# Antibody Fv design against a bacterial endonuclease

Target, a bacterial endonuclease: MYFVYVIKSIKYLSRYIGSTDNVDKRVNEHNNGKCRYTKGRMPWTLIYKEEFNNRSEAMKRDKFLKSGQGRKYLDDKLK

Starting Fv, with heavy (HC) and light (LC) chains each numbered sequentially: VH: EVQLVQSGAEVKKPGASVKVSCKASGYTFTPGLMHWVRQAPGQGLEWMGRISLQSGGANYAQKFQGRVTMTRDTSISTAYMELSRLRSDDTAVYYCARETFAYWGQGTLVTVSS VL: QSVLTQPPSVSEAPRQRVTISCSGSSSNIGDNSVHWYQQLPGKAPKLLIYYNNLRPAGVSDRFSGSKSGTSASLAISGLQSEDEADYYCAAYDKSLNAWVFGGGTKLTVL

Modelled complex:
């Protein structure tokens, strides 16, 4: 199993999209300052997750969600 | 809204096969996974497997390996689960489910009787 | 025998609080999120809690979830008669490469 996830900064309200095989572990890493891109806006909360059979399918979805169309999808889904 | 509509109830004899359909509507059929879960009368939920709606790749619970086949037809937004060599203990309600079981079909009762 | 262990039944008076436990292992609850489902008699299961403690839209804040180590808990406060149902926990198990459900807990509101 592989996952695409979305976390939201509690303090700054920014979103971050990533992919991983272990969402709970990865979110903890973000909240322990272990990820360069996200450490400046801790703490983070998980707001969305999608499951996939493998990394390749998850990465395709990750790329889509980072596009303009994907951003609209997330805005509608998560409002 | 997401809707999953399953095919109707079936009565089968031991040794036969059953193919249950699950038609999705409401938003994009792909990407993601479709799960199949069954529930024998008076019993709990049992995961049977999953299929990638994008690729068609499937993974089955070990108990059903060799007896279950999961497929999909993206042109009609429909997933299928086929269970072969039916036994009386395969009598159950069969559910399709999406998005980590956030959305469930209404269930399909399959009765296997001699 | 479910991979995830739940009590077969729990009961509590109206307006009180009840908890339902779900015990697993490092290969499922320990490494993966726990999800909870309510099943009313004759109905398909309904998602109550996903990713340990998140509520989908339309689910009352009387329902809450938590996870610690290899165990999880569903709490229901302000019990109402319409809460009488079967409740299931679920998690992905990486050693089985499979989703696993608890055996279910029947809640009775007395």
């Amino acid at each position: 199993m592989y996952f695409v996830y979305v976390i939201k900064s509690i303090k700054y309200l920014s979103r971050y999209i990533g992919s991983t095989d272990n969402v709970d572990k990865r979110v903890n890493e973000h909240n322990n300052g272990k990820c360069r891109y996200t450490k400046g806006r801790m703490p983070w909360t998980l707001i969305y997750k999608e499951e996939f059979n493998n990394r390749s399918e998850a990465m395709k979805r990750d790329k889509f969600l980072k596009s303009g169309q994907g951003r609209k999808y997330l805005d509608d889904k998560l409002k | 809204e997401v809707q999953l509509v399953q095919s109707g109830a079936e009565v089968k004899k031991p040794g036969a096969s059953v193919k249950v359909s699950c038609k999705a509507s409401g938003y994009t059929f792909t990407p993601g996974l479709m799960h199949w879960v069954r529930q024998a009368p008076g019993q709990g939920l049992e995961w049977m497997g999953r299929i990638s709606l994008q690729s068609g790749g499937a993974n089955y619970a070990q108990k059903f390996q060799g007896r279950v086949t999961m497929t999909r037809d993206t042109s009609i937004s429909t997933a299928y689960m086929e269970l072969s060599r039916l036994r009386s203990d395969d009598t159950a309600v069969y559910y399709c489910a999406r998005e980590t079981f956030a959305y469930w079909g209404q269930g399909t009762l399959v009765t296997v009787s001699s | 025998q479910s991979v995830l262990t739940q009590p077969p039944s729990v009961s509590e008076a109206p307006r009180q609080r009840v908890t339902i436990s779900c015990s697993g292992s490092s290969s499922n609850i320990g490494d993966n999120s726990v999800h909870w489902y309510q099943q009313l008699p004759g109905k398909a299961p309904k998602l109550l809690i996903y990713y340990n403690n998140l509520r989908p839209a339309g689910v009352s804040d009387r329902f809450s979830g938590s996870k610690s180590g290899t165990s999880a808990s569903l709490a229901i406060s302000g019990l109402q008669s319409e809460d009488e149902a079967d409740y299931y926990c679920a998690a992905y198990d990486k050693s089985l490469n499979a989703w696993v459900f608890g055996g279910g807990t029947k809640l009775t509101v007395l």

All structures and binding effects here were computed, not measured, and may be mistaken.

Trial 1. Per the model, changing Y to F at LC position 51 moved binding upward from the starting design. In CDR-L2, Y51 had rested against target strand residues L46 and K49 and hydrogen-bonded to the K49 backbone. F51 gave up the bond but kept the packing, suggesting that the ring mattered more here than the hydroxyl, which is costly to strip of water. This design became the current lead.

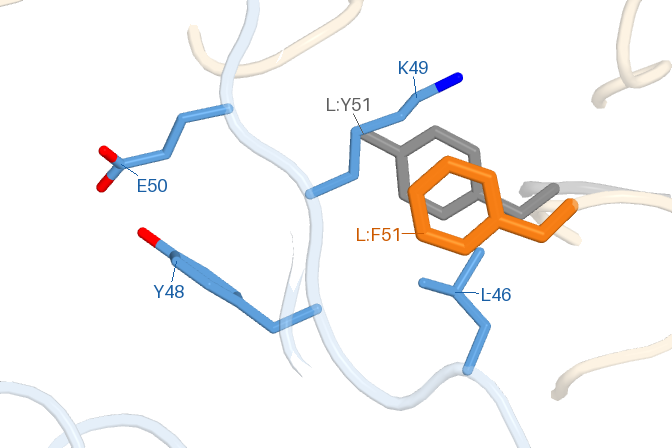
LC Y51F beside target L46, Y48, K49 and E50, with the old side chain gray, the new one orange and target residues blue. Each close-up shows one of several predicted models, with close polar atoms joined by dashes; some don't hold up in repeat predictions, and the text doesn't count them.

Trial 2. With N to D at LC position 32, the binder was expected to hold the target less avidly than the current lead. In CDR-L1, N32 had only grazed target D24. The variant could not be placed reliably, so its contacts are unknown, though repulsion between neighboring carboxylates is a plausible cause. N32 stayed.

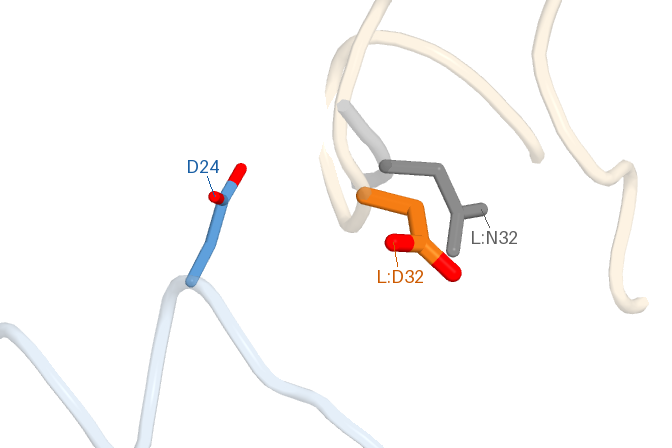
LC N32D near target D24.

Trial 3. The binder bearing G to D at HC position 57 was predicted to stick about as well as the current lead. This CDR-H2 position hydrogen-bonded to target N53 through its backbone with either residue. The aspartate brought a like charge near target E57, while HC L33 gained contact with N53, and these effects may have offset each other. G57 was kept.

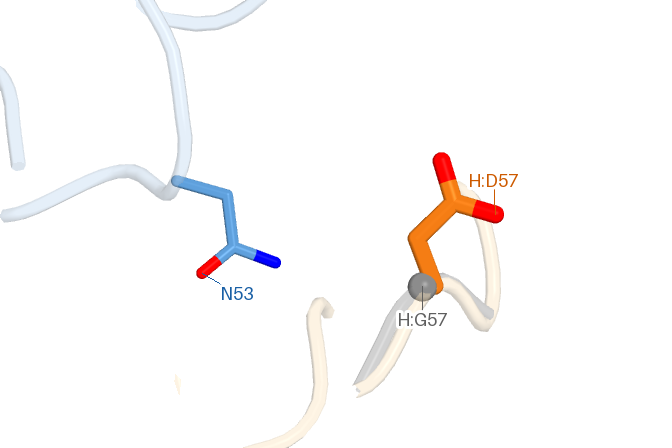
HC G57D next to target N53.

Trial 4. Replacing G with P at HC position 32 raised modelled binding. In CDR-H1, G32 had scarcely reached target E51 and F52, whereas the proline ring settled against F52. Nearby, HC P31 met target E50, and HC F29 gained a backbone hydrogen bond to target R61 and contact with F64. HC H35 and T100 lost some contact with E51, and HC S55 lost its bond to target E57. Proline probably helped by adding nonpolar surface and stiffening the loop. It was carried forward.

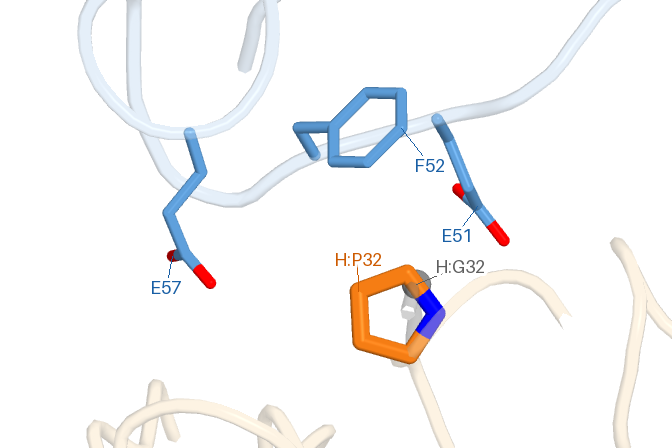
HC G32P with target E51, F52 and E57.

Trial 5. With T to Q at HC position 100, the model suggested more avid binding. In CDR-H3, T100 had touched and hydrogen-bonded to target E51. The longer glutamine lay along both K49 and E51 and bonded to the K49 backbone, so its reach likely suited this exposed stretch of strand. Elsewhere, HC T30 took over from F29 at target R61, F29 left F64, HC S55 replaced S52 as the partner of target E57, and LC S33 added a backbone bond to target D24. Q100 joined the current lead.

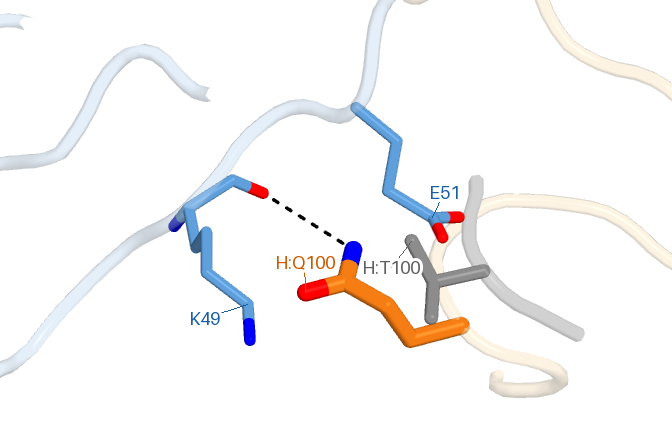
HC T100Q alongside target K49 and E51.

Trial 6. The binder with P returned to G at HC position 32 was predicted to stick less well than the current lead. Glycine again only brushed target E51 and F52. HC T30 lost target R61 and HC P31 lost target E50, although HC S52 regained its bond to target E57. The reversal supported the idea that proline both covered F52 and positioned its neighbors. P32 was retained.

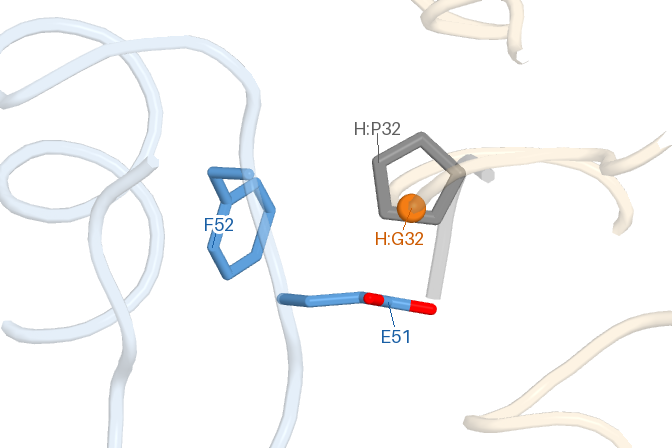
HC P32G near target E51 and F52.

Trial 7. After P to Y at HC position 31, computed binding fell sharply. P31 had sat against target E50. The tyrosine leaned on target R61 instead, and HC T30 lost its own contact there; LC W99 gained contact with target M1. A large aromatic may have fitted this part of CDR-H1 poorly, or the loop may have needed the constraint of proline. The substitution was discarded.

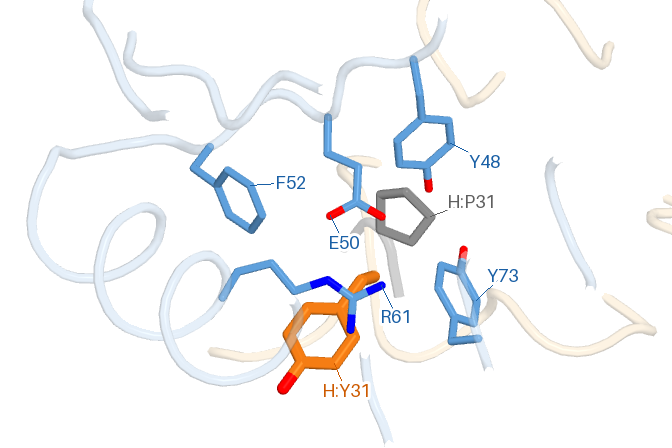
HC P31Y among target Y48, E50, F52, R61 and Y73.

Trial 8. With L to V at HC position 33, the binder was expected to bind far less avidly. In CDR-H1, L33 had nestled against target E51 and F52. The model gave no dependable arrangement for the variant, so any explanation is tentative, but the shorter, beta-branched valine may have been unable to fill the same space. L33 stayed.

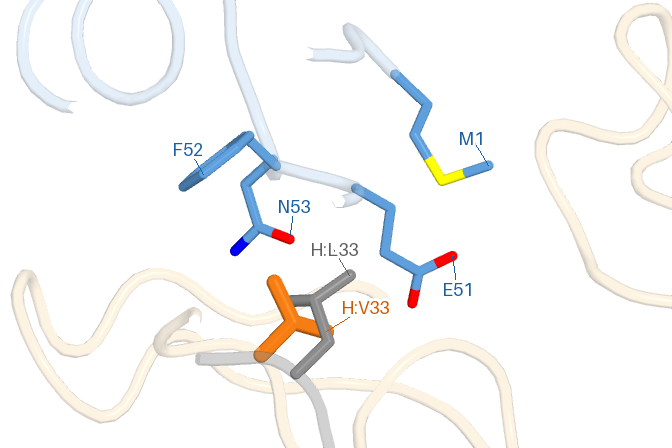
HC L33V with target M1, E51, F52 and N53.

Trial 9. The binder bearing N to Y at LC position 32 held the target about as well as the current lead in the prediction. Where asparagine had grazed target D24, tyrosine skimmed F3, D21, N22 and D24 without engaging any firmly. HC S52 gained a bond to target E57, and LC Y92 lost contact with target F3. Taken with trial 2, this suggested that the position tolerated bulk better than negative charge. N32 was kept.

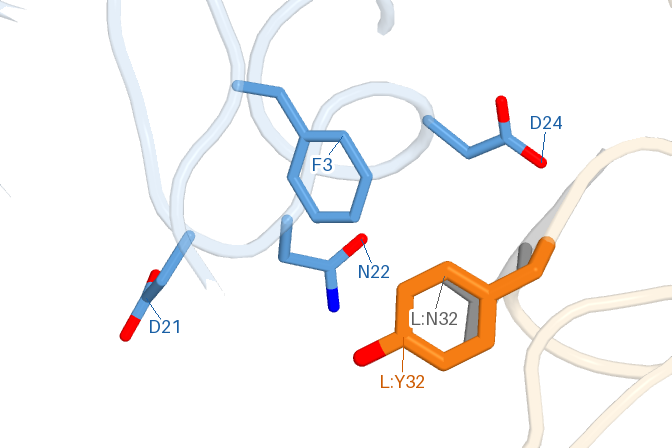
LC N32Y near target F3, D21, N22 and D24.

Trial 10. Changing S to Y at LC position 33 moved modelled binding neither clearly up nor down. In CDR-L1, S33 had hydrogen-bonded to target D24 through both backbone and side chain. Tyrosine kept a bond to D24 and lay against target V23, D24 and L46, but the salt bridge from LC framework residue K67 to D24 disappeared. HC contacts also shifted, from T30 and S55 to F29 and S52. The added packing may only have repaid the lost polar contacts, and S33 remained.

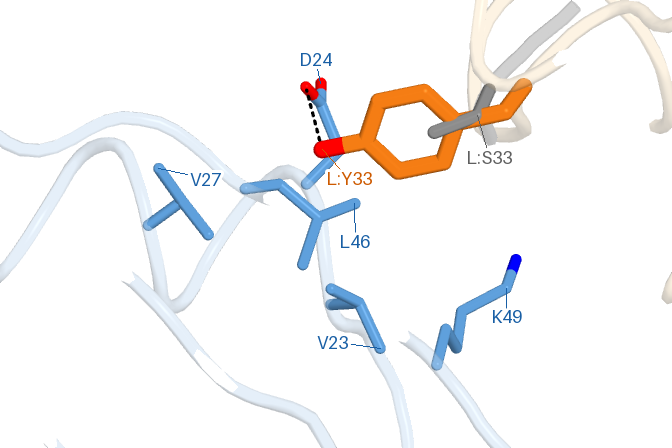
LC S33Y with target V23, D24, V27, L46 and K49.

Trial 11. With L to K at LC position 54 and N to D at LC position 97, the binder was predicted to bind more avidly. In CDR-L2, L54 had lain at the fringe of target L46 and I47, while the long, polar lysine hydrogen-bonded to target T45. Position 97, in CDR-L3, made only glancing contact with target M1 before and after. The new bond is the more visible explanation, but neither substitution was tested alone. Both entered the current lead.

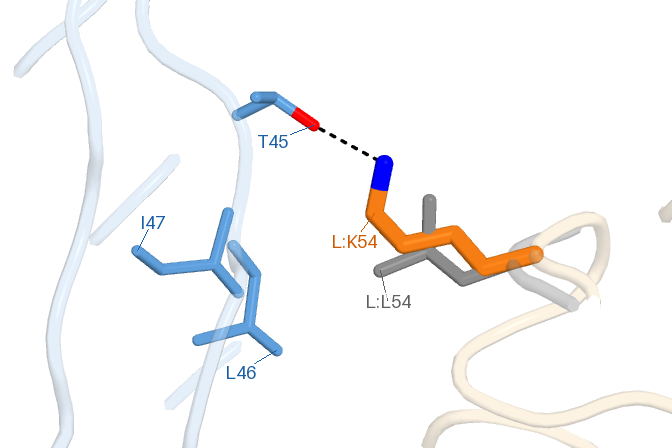
LC L54K beside target T45, L46 and I47.

Trial 12. The binder bearing P to L at HC position 32 and E to K at HC position 99 was computed to stick less well than the current lead. L32 contacted target E50 instead of F52, and HC P31 shifted from E50 to F52 and R61. In CDR-H3, E99 had formed a salt bridge with target K77; lysine bonded to target Y73 but put a positive charge near K77. HC Q100 also lost its K49 backbone bond and its packing against E51. The charge reversal, the loss of proline or both could have been responsible, and neither substitution was kept.

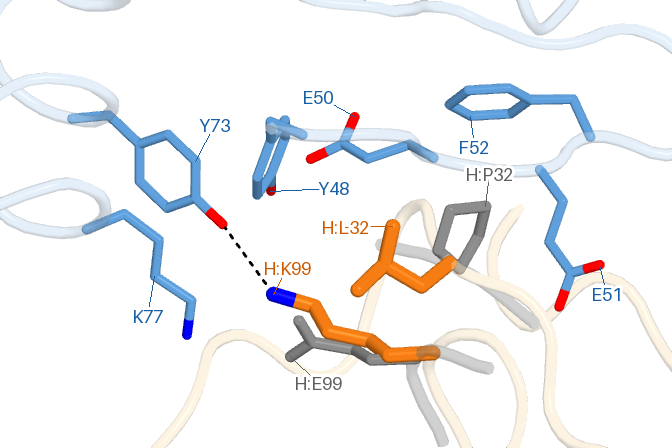
HC P32L and E99K with target Y48, E50, E51, F52, Y73 and K77.

Trial 13. Per the model, P to S at HC position 31 together with K to W at LC position 54 sent binding steeply downward. S31 left target E50 for E51 and bonded to its backbone, while HC T30 moved onto target E50 and Y73. W54 lost the bond to target T45 and found no stable partner. The salt bridge from HC E99 to target K77 also went, as did the packing of LC F51 against target I47 and LC W99 against E51. The effects cannot be separated, although both designs that replaced P31 fared much worse, consistent with a role in shaping the loop. Both substitutions were dropped.

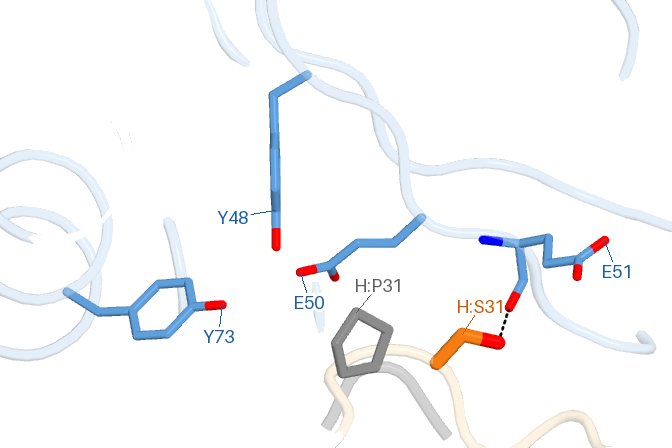
HC P31S near target Y48, E50, E51 and Y73.

Trial 14. With D to L at LC position 31, the binder was expected to bind much as before. Both side chains at this CDR-L1 position only skirted target N22 and D24. The position was probably too peripheral for either charge or hydrophobicity to matter much. D31 stayed.

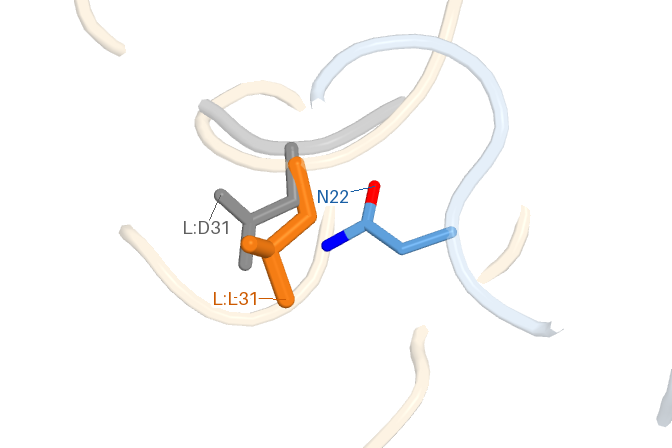
LC D31L near target N22.

Trial 15. The binder bearing S to T at LC position 33 was predicted to stick about as well as the current lead. Threonine traded the serine's hydrogen bonds to target D24 for a bond to target K49, and LC N52 took up D24. HC F29 gained contact with target Y73, while LC W99 lost packing against target E51. As in trial 10, contacts seemed to be redistributed without net benefit. S33 was retained.

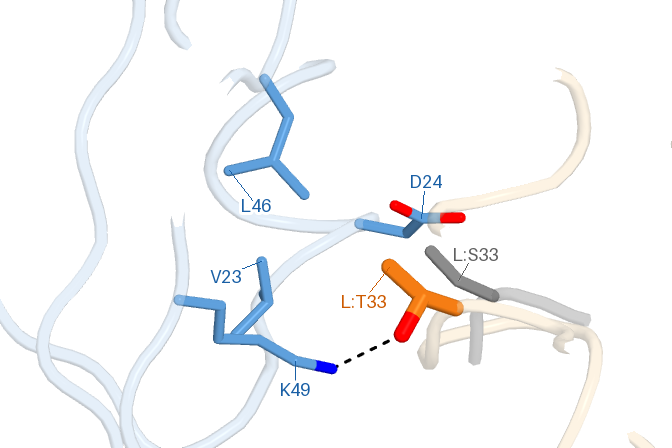
LC S33T with target V23, D24, L46 and K49.

Trial 16. Changing S to N at HC position 55 left computed binding about level. In CDR-H2, both residues hydrogen-bonded to E57 on a target helix, so either small, neutral donor appeared adequate. S55 was kept.

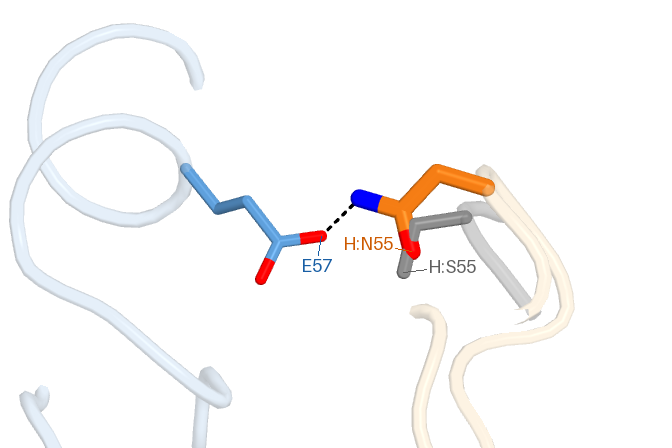
HC S55N next to target E57.

Trial 17. With N to Q at HC position 59, the model suggested essentially unchanged binding. This CDR-H2 residue sat at the margin of target N53, and lengthening the amide side chain produced no firmer contact. N59 stayed.

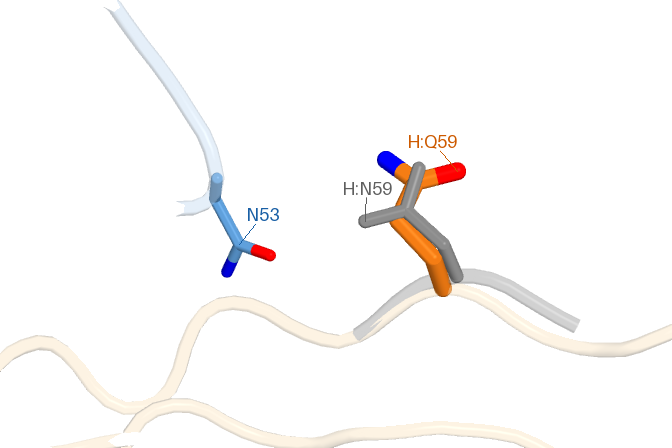
HC N59Q near target N53.

The best design overall came from trial 11, carrying HC G32P and T100Q with LC Y51F, L54K and N97D. It was predicted to bind far better than the starting Fv, with a confidently modelled interface.

Final sequence: VH: EVQLVQSGAEVKKPGASVKVSCKASGYTFTPPLMHWVRQAPGQGLEWMGRISLQSGGANYAQKFQGRVTMTRDTSISTAYMELSRLRSDDTAVYYCAREQFAYWGQGTLVTVSS VL: QSVLTQPPSVSEAPRQRVTISCSGSSSNIGDNSVHWYQQLPGKAPKLLIYFNNKRPAGVSDRFSGSKSGTSASLAISGLQSEDEADYYCAAYDKSLDAWVFGGGTKLTVL

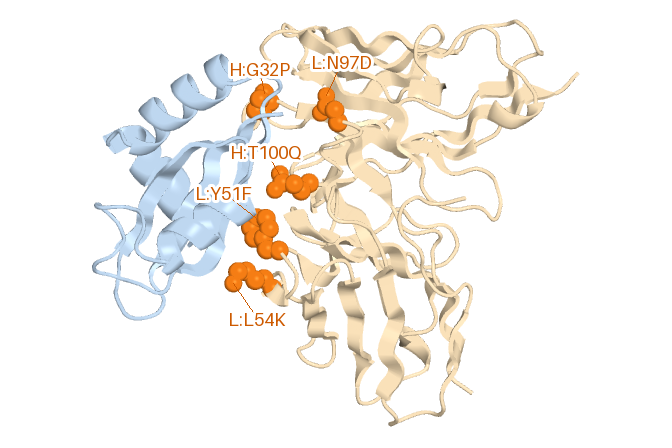
The final complex, with the target pale blue, the binder pale orange and side chains that differ from the start as orange spheres.

The predictions favored a binder that covered the target strand from T45 to F52. At E50 to F52, they preferred a constrained, nonpolar CDR-H1, with proline at HC 31 and 32 and leucine at HC 33. Along L46 to K49, phenylalanine was favored over tyrosine at LC 51. Glutamine at HC 100 had the reach to hydrogen-bond to both the K49 backbone and E51, which was also held by HC H35 and LC W99. Lysine at LC 54 supplied a bond to T45, though its benefit was seen only together with LC D97.

Around that strand, the favored design paired opposite charges, HC E99 with target K77 and LC K67 with target D24. It offered hydroxyl groups from LC S33 to D24 and HC S55 to E57. HC R50 and the HC G57 backbone bonded to target N53, and LC Y92 covered target M1 and F3. HC 35 and 50 and LC 67, 92 and 99 were never varied, so their importance rests on modelled contacts alone.

The predictions argued most strongly against tyrosine at HC 31 and valine at HC 33, and also against glycine at HC 32 and aspartate at LC 32, near target D24. Serine at HC 31, leucine at HC 32, lysine at HC 99 and tryptophan at LC 54 are suspect, but appeared only in paired substitutions. The alternatives tried at LC 31 and 33 and HC 55, 57 and 59 made little difference to predicted binding.